# Minibinder mutations against a Rhodanobacter ATPase

The target is an ATPase from an unclassified Rhodanobacter.

Target sequence: MIASTFEYVAYIRTNPDKLWLLLTEPRFIAQYWFGMRCESQWTPGSSWELLSADGQVFDSGTIVEAEPLRWLSIRWQHQLKPELRAEGPSHCTMQLEPSGTAVKLTITHSIDRSPSKLIEAVSAGWPKVVSNLKSLLETGLVALMEPYPANPSRAGLPATH

Starting binder sequence: SYLLAIFPINSKALDSFAEIFESSGGDPEAARAQIRSAVRKKASEKGLDTDSEEFQKDLEPFLDFILEVVKDIAEQQKAQ

Computed backbone of the complex, before any changes:
Amino acid sequence: MIASTFEYVAYIRTNPDKLWLLLTEPRFIAQYWFGMRCESQWTPGSSWELLSADGQVFDSGTIVEAEPLRWLSIRWQHQLKPELRAEGPSHCTMQLEPSGTAVKLTITHSIDRSPSKLIEAVSAGWPKVVSNLKSLLETGLVALMEPYPANPSRAGLPATH
Amino acid sequence: SYLLAIFPINSKALDSFAEIFESSGGDPEAARAQIRSAVRKKASEKGLDTDSEEFQKDLEPFLDFILEVVKDIAEQQKAQ
């Protein structure tokens, strides 16, 4: 059985210190991730959760690796939509690489199944989240002003993306 | 920065630095002195030589970063 993988690359005019902070601090995550609450100790073995503002659990999991300023690896389990939850755990990595006056951010999301509805869903969500993250870091404003995902306009999309 | 790799900033640290900034009346230089003292104390508690050239070279850029972040937090709170 073949894995399904999504990869997204963005170059962001920032430094690794600031990008890492925005990836890991709940008060900033809520700004670019449509009001979602994300908390973790960001240490290997610690829990990780993504919740709506009203406390509904969208995703949960475990930090597998965390190298500050360079690398995050998360064992990721979707919890909200039963058909996505049934696909089981997936793996998400975030890599930060300095590139001149920018940082290259690579997000990779994979699951050991093909095809995968989860990967289709995150392929739609990650570009929106990363576009907001980039705009927030570069301009102080998010690119997408829509409400957080609890009110999605599309059928079949996971609420977290 | 070397110090950010050793001292990952978490929510508690940000809250503490933001409180120092606010209690200084939003004066970055007064806040910087207090934050410098807090950082040196924490580094010493973790066994770092706060008098070393390596530590001193990274300290001021680290404080620049912290002040930028807490200033952004204070500005966002005013806009609400």
């Amino acid at each position: 059985m073949i894995a399904s993988t999504f990869e997204y690359v963005a170059y962001i005019r920032t430094n690794p210190d600031k990008l890492w902070l925005l990836l890991t601090e709940p008060r900033f995550i809520a700004q670019y991730w449509f009001g979602m609450r994300c908390e973790s100790q960001w240490t290997p073995g610690s829990s990780w959760e993504l919740l709506s503002a009203d406390g509904q659990v969208f995703d949960s999991g475990t930090i597998v690796e965390a190298e500050p300023l360079r690398w995050l690896s998360i064992r990721w389990q979707h919890q909200l939509k039963p058909e996505l939850r049934a696909e089981g755990p997936s793996h998400c990595t975030m890599q930060l690489e300095p590139s001149g006056t920018a940082v290259k951010l690579t997000i990779t999301h994979s699951i050991d199944r093909s095809p995968s509805k989860l990967i289709e869903a995150v392929s739609a969500g990650w570009p929106k989240v990363v576009s907001n993250l980039k705009s927030l870091l570069e301009t102080g404003l998010v690119a997408l002003m829509e409400p957080y995902p609890a009110n999605p306009s599309r059928a079949g999309l996971p609420a977290t993306h | 920065s070397y110090l950010l790799a050793i001292f990952p900033i978490n929510s508690k640290a940000l809250d503490s630095f933001a409180e120092i900034f606010e209690s200084s009346g939003g004066d970055p230089e007064a806040a910087r002195a207090q934050i410098r003292s807090a950082v040196r104390k924490k580094a010493s508690e973790k066994g770092l030589d706060t008098d070393s050239e390596e530590f001193q070279k990274d300290l001021e850029p680290f404080l620049d970063f912290i002040l930028e972040v807490v200033k952004d937090i204070a500005e966002q709170q005013k806009a609400q």

All structures here are computed rather than measured, so every effect on binding is a prediction.

## Round 1: L4→Y + F65→L

The pair L4→Y + F65→L gives a predicted gain and becomes the reference. In binder helix 1, L4 rests against target D17, whereas the larger tyrosine reaches target W20 and L69, nonpolar partners well suited to an aromatic ring. In helix 4, L65 keeps the phenylalanine's contacts with target D17 and K18 but gives up L21.

Binder E68 also gains packing against target K18, while binder P8 loses contact with target P68. The tyrosine is a plausible source of the gain, but the two mutations are not tested separately.

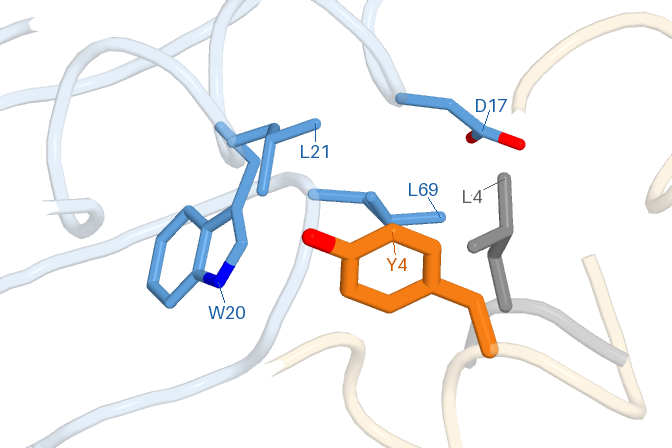
L4→Y, with the old side chain in gray, the new one in orange, and target D17, W20, L21 and L69 in blue. Here and below, any dashes link polar atoms that lie close in one sampled model; only those that persist from model to model count as bonds in the text.

## Round 2: L14→F

With L14→F the design ranks far lower, and the reference stands. The leucine, in binder helix 2, lies against target E25 and R27. The variant cannot be placed reliably on the target, so its contacts are unknown. One possibility is that a rigid ring is too bulky here and disturbs the neighboring polar contacts.

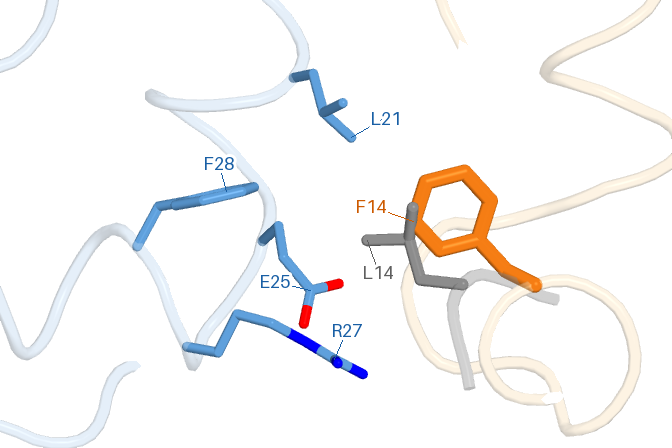
L14→F, overlaid on the reference pose, with target L21, E25, R27 and F28.

## Round 3: E68→K

E68→K brings a large predicted loss and is dropped. In the reference, this helix 4 glutamate lies against target K18 and forms a salt bridge with it. The variant has no dependable modeled pose, but replacing an attractive charge pair with two positive charges is a likely cause of the loss.

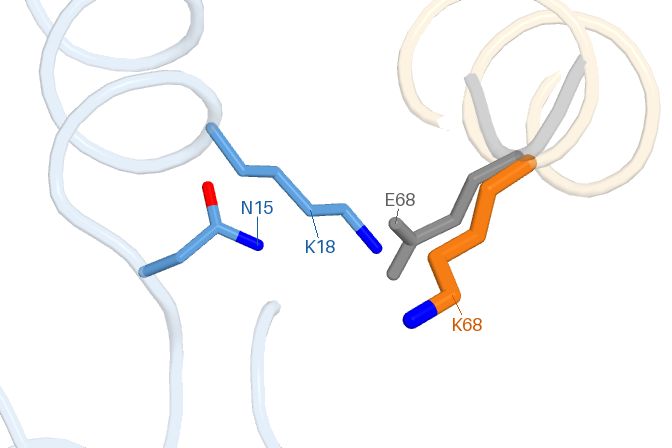
E68→K, superimposed on the reference pose, beside target N15 and K18.

## Round 4: S11→L

The S11→L variant comes out far behind in the prediction. Binder S11, in helix 2, makes a hydrogen bond to target E25 and a backbone hydrogen bond to target R27. Leucine has no hydroxyl and needs more room, which probably suits this polar spot poorly, though the variant's placement is too uncertain to confirm that. Serine stays.

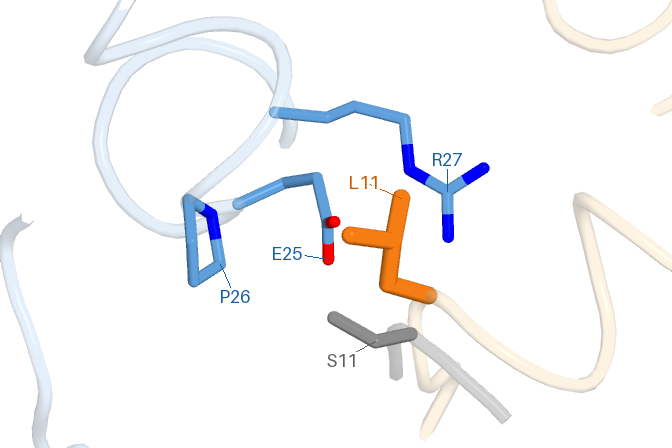
S11→L, laid over the reference pose, with target E25, P26 and R27.

## Round 5: E68→P

E68→P ranks far lower than the reference and is discarded. Proline removes the charge that pairs with target K18, and its lack of an amide hydrogen may also distort binder helix 4. No reliable arrangement of the complex emerges, so these two explanations cannot be told apart.

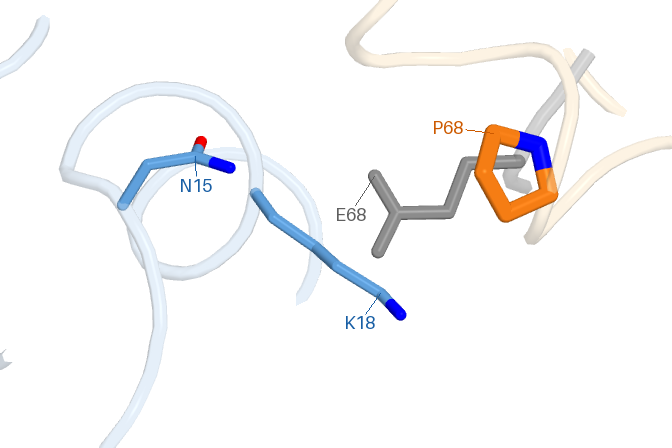
E68→P, placed on the reference pose, near target N15 and K18.

## Round 6: V69→I

The result for V69→I is a predicted loss, so valine is retained. From binder helix 4, V69 sits against the hydrophobic target residues L21 and F28. Isoleucine keeps both and also touches target K18, but binder D72 loses its salt bridge to that lysine, and binder S11 loses its backbone hydrogen bond to target R27. The extra carbon may shift an already snug fit.

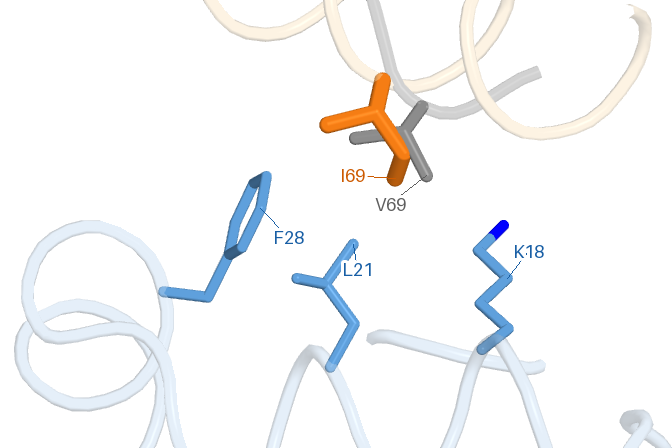
V69→I with target K18, L21 and F28.

## Round 7: D15→E

A large predicted loss follows D15→E, leaving the reference unchanged. The aspartate in binder helix 2 forms a salt bridge with target R27, while glutamate only grazes it. The same arginine also loses its backbone hydrogen bond with binder S11 and its packing with binder L14. Since the charge is conserved, side-chain length appears to matter here.

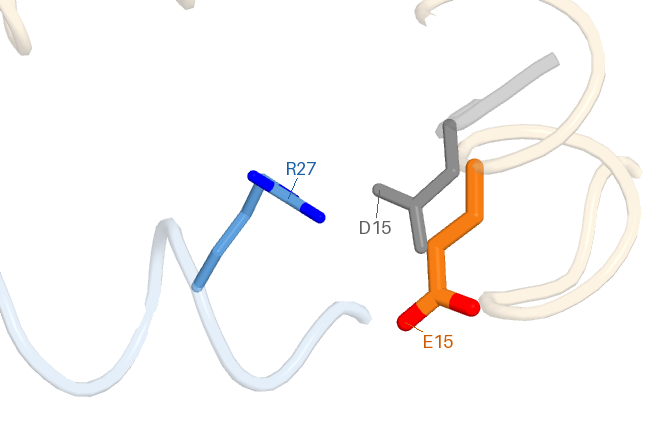
D15→E beside target R27.

## Round 8: I6→Q

I6→Q ranks higher and joins Y4 and L65 in the reference. Neither residue at this helix 1 position makes a lasting contact with the target. Elsewhere, binder S11 loses its backbone hydrogen bond to target R27, and target K18 loses both its packing with binder E68 and its salt bridge with binder D72.

The contacts do not explain the gain. A polar side chain may simply suit a position outside the interface better.

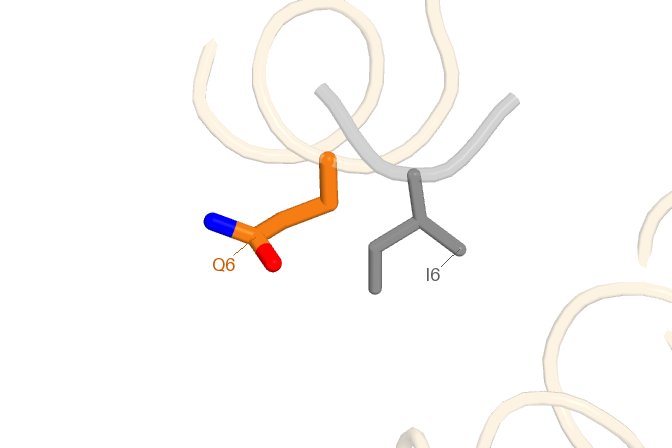
I6→Q, with no target residue near enough to be drawn.

## Round 9: S1→L + V69→I

Together, S1→L + V69→I come out far behind in the prediction, and neither is kept. At the binder's N-terminus, leucine preserves the backbone hydrogen bond to target D17 but loses the additional hydrogen bond that serine makes to it. Binder I69 meets target L21 and F28 as valine does, and binder Q76 gains a hydrogen bond to target Q31.

V69→I alone ranks lower in round 6. Losing the serine hydroxyl may add to that cost, but its share is not isolated.

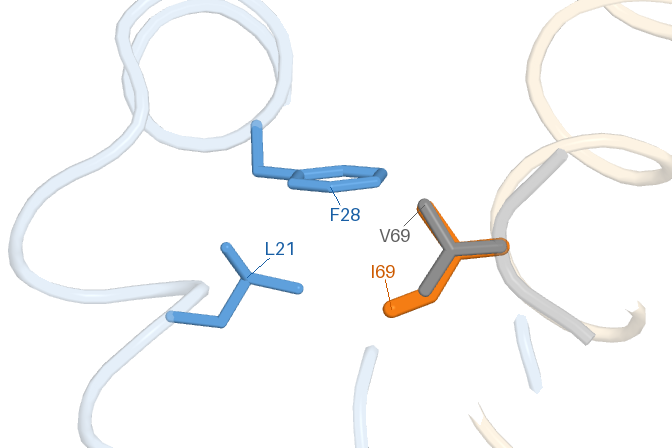
V69→I with target L21 and F28.

## Round 10: Y4→F

Y4→F ranks about level with the reference, which keeps its tyrosine. Both rings contact target D17, W20 and L69, suggesting that the hydroxyl contributes little. Farther away, binder S11 regains its backbone hydrogen bond to target R27, and binder Q76 gains packing and a hydrogen bond with target Q31, while binder L14 loses contact with target R27. These shifts have no clear net effect.

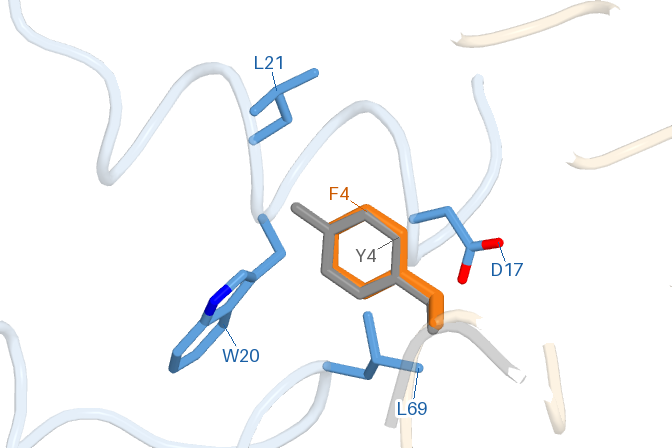
Y4→F among target D17, W20, L21 and L69.

## Round 11: Q76→M

Q76→M comes out ahead in the prediction and is carried forward. The glutamine in binder helix 4 only brushes target Q31, whereas methionine lies against both Q31 and F28 of the target. Binder D72 also settles against target F28, although binder L14 loses its contact with target R27. A flexible, nonpolar side chain probably helps by covering more of the target's aromatic ring.

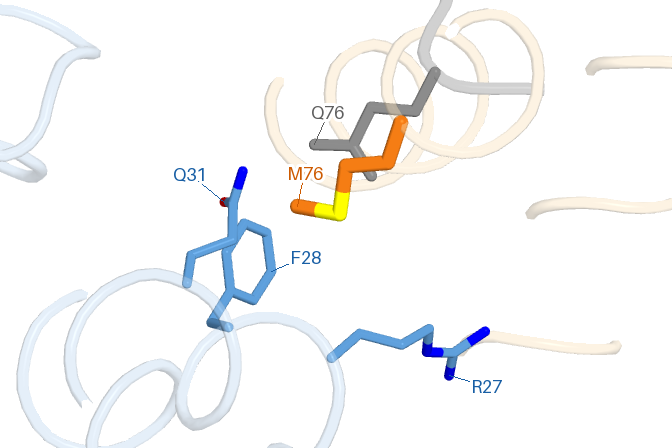
Q76→M with target R27, F28 and Q31.

## Round 12: E68→A + D72→P

The combination E68→A + D72→P produces a large predicted loss and is set aside. Alanine cannot form the salt bridge to target K18 and scarcely reaches it, while proline retains little of the aspartate's contact with target F28. Binder P8, which touches target P68 in the current reference, no longer does. The missing charge, a proline within helix 4, or both could be responsible.

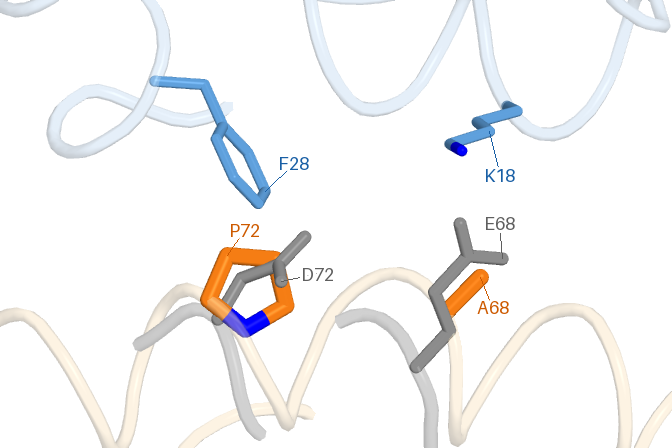
E68→A + D72→P with target K18 and F28.

## Round 13: E68→N + M76→W

E68→N + M76→W ranks lower, and the reference holds. Binder N68 makes a hydrogen bond to target K18 in place of the salt bridge. Binder W76 contacts target A30 and Q31, giving up the methionine's contact with target F28, and binder S11 recovers its backbone hydrogen bond to target R27. Either the lost charge pair or the reduced cover of target F28 could account for the result.

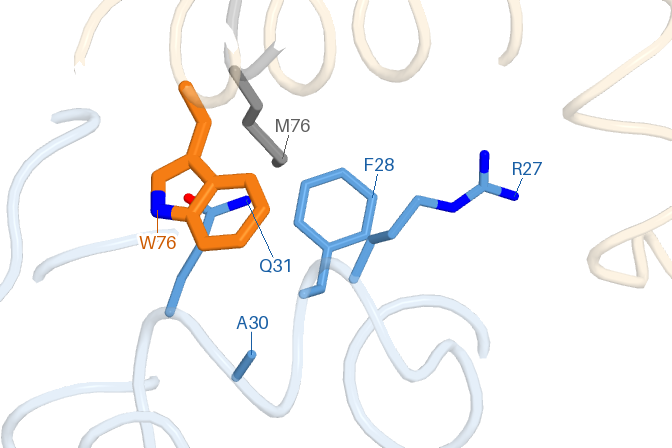
M76→W with target R27, F28, A30 and Q31.

## Round 14: A5→R

The prediction is essentially unchanged by A5→R, so alanine remains. In binder helix 1, A5 makes only marginal contact with target L69. Arginine lies along that leucine and donates a hydrogen bond to the backbone of target P68, but binder P8 loses its contact with the same proline. That loss, or the cost of ordering a long side chain, may cancel the benefit.

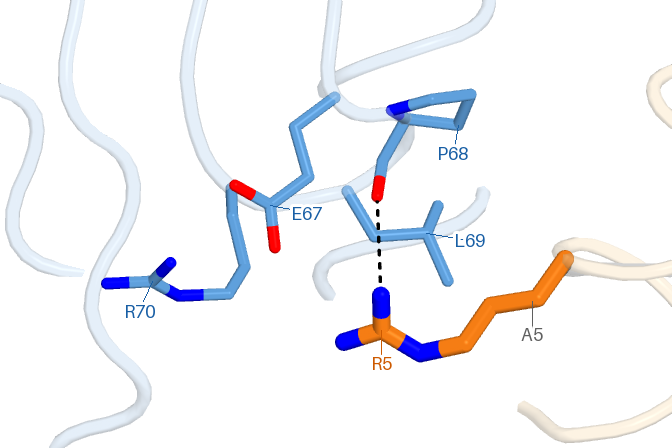
A5→R beside target E67, P68, L69 and R70.

## Round 15: I9→V + M76→N

For I9→V + M76→N the outcome is a predicted loss, and neither mutation is adopted. Binder I9 reaches from a loop to target L21, which the shorter valine hardly meets. Binder N76 loses the methionine's contact with target F28 and only skims Q31. Binder D72 also leaves target F28, while binder L14 returns to target R27. Both mutations thin the hydrophobic packing, so either may contribute.

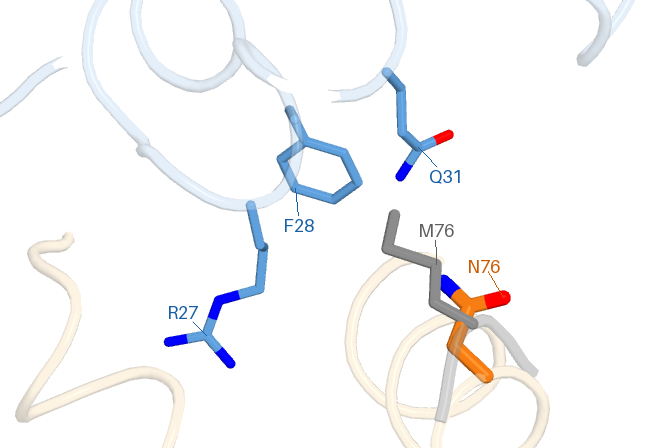
M76→N with target R27, F28 and Q31.

## The resulting design

The best design is the reference from round 11, carrying L4→Y + I6→Q + F65→L + Q76→M. It ranks far higher than the starting binder, and its interface is predicted with confidence.

Final binder sequence: SYLYAQFPINSKALDSFAEIFESSGGDPEAARAQIRSAVRKKASEKGLDTDSEEFQKDLEPFLDLILEVVKDIAEMQKAQ

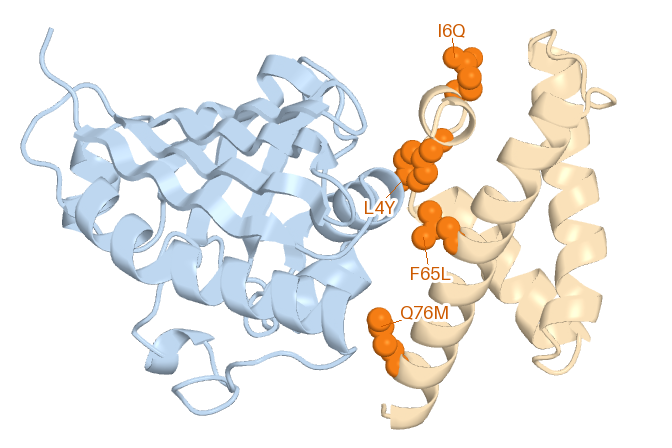
The whole final complex, with the target in pale blue, the binder in pale orange, and the side chains that differ from the start as orange spheres.

## What this target wants from a binder

The predictions favor nonpolar cover of two target patches. Target W20 and L69 take an aromatic ring at binder position 4, with tyrosine and phenylalanine about equal. The ring's benefit is seen only together with binder L65, which lies against target D17 and K18. Target L21 and F28 are covered by binder I9, V69, I73 and M76. Here single mutations support methionine over glutamine at 76 and valine over isoleucine at 69.

Around these patches, the predictions favor closely fitted polar partners: binder E68 for target K18, the short acid D15 for target R27, and the small hydroxyl side chain of S11 for target E25. Binder S1 pairs with target D17, though the evidence for its importance is less direct. Away from the interface, glutamine is preferred to isoleucine at binder position 6.

The binder changes to avoid, by these predictions, are leucine at 11, phenylalanine at 14, a longer acid at 15, loss of the negative charge at 68, and probably proline in helix 4. Added contacts alone do not ensure a predicted gain, as binder R5 and I69 both show.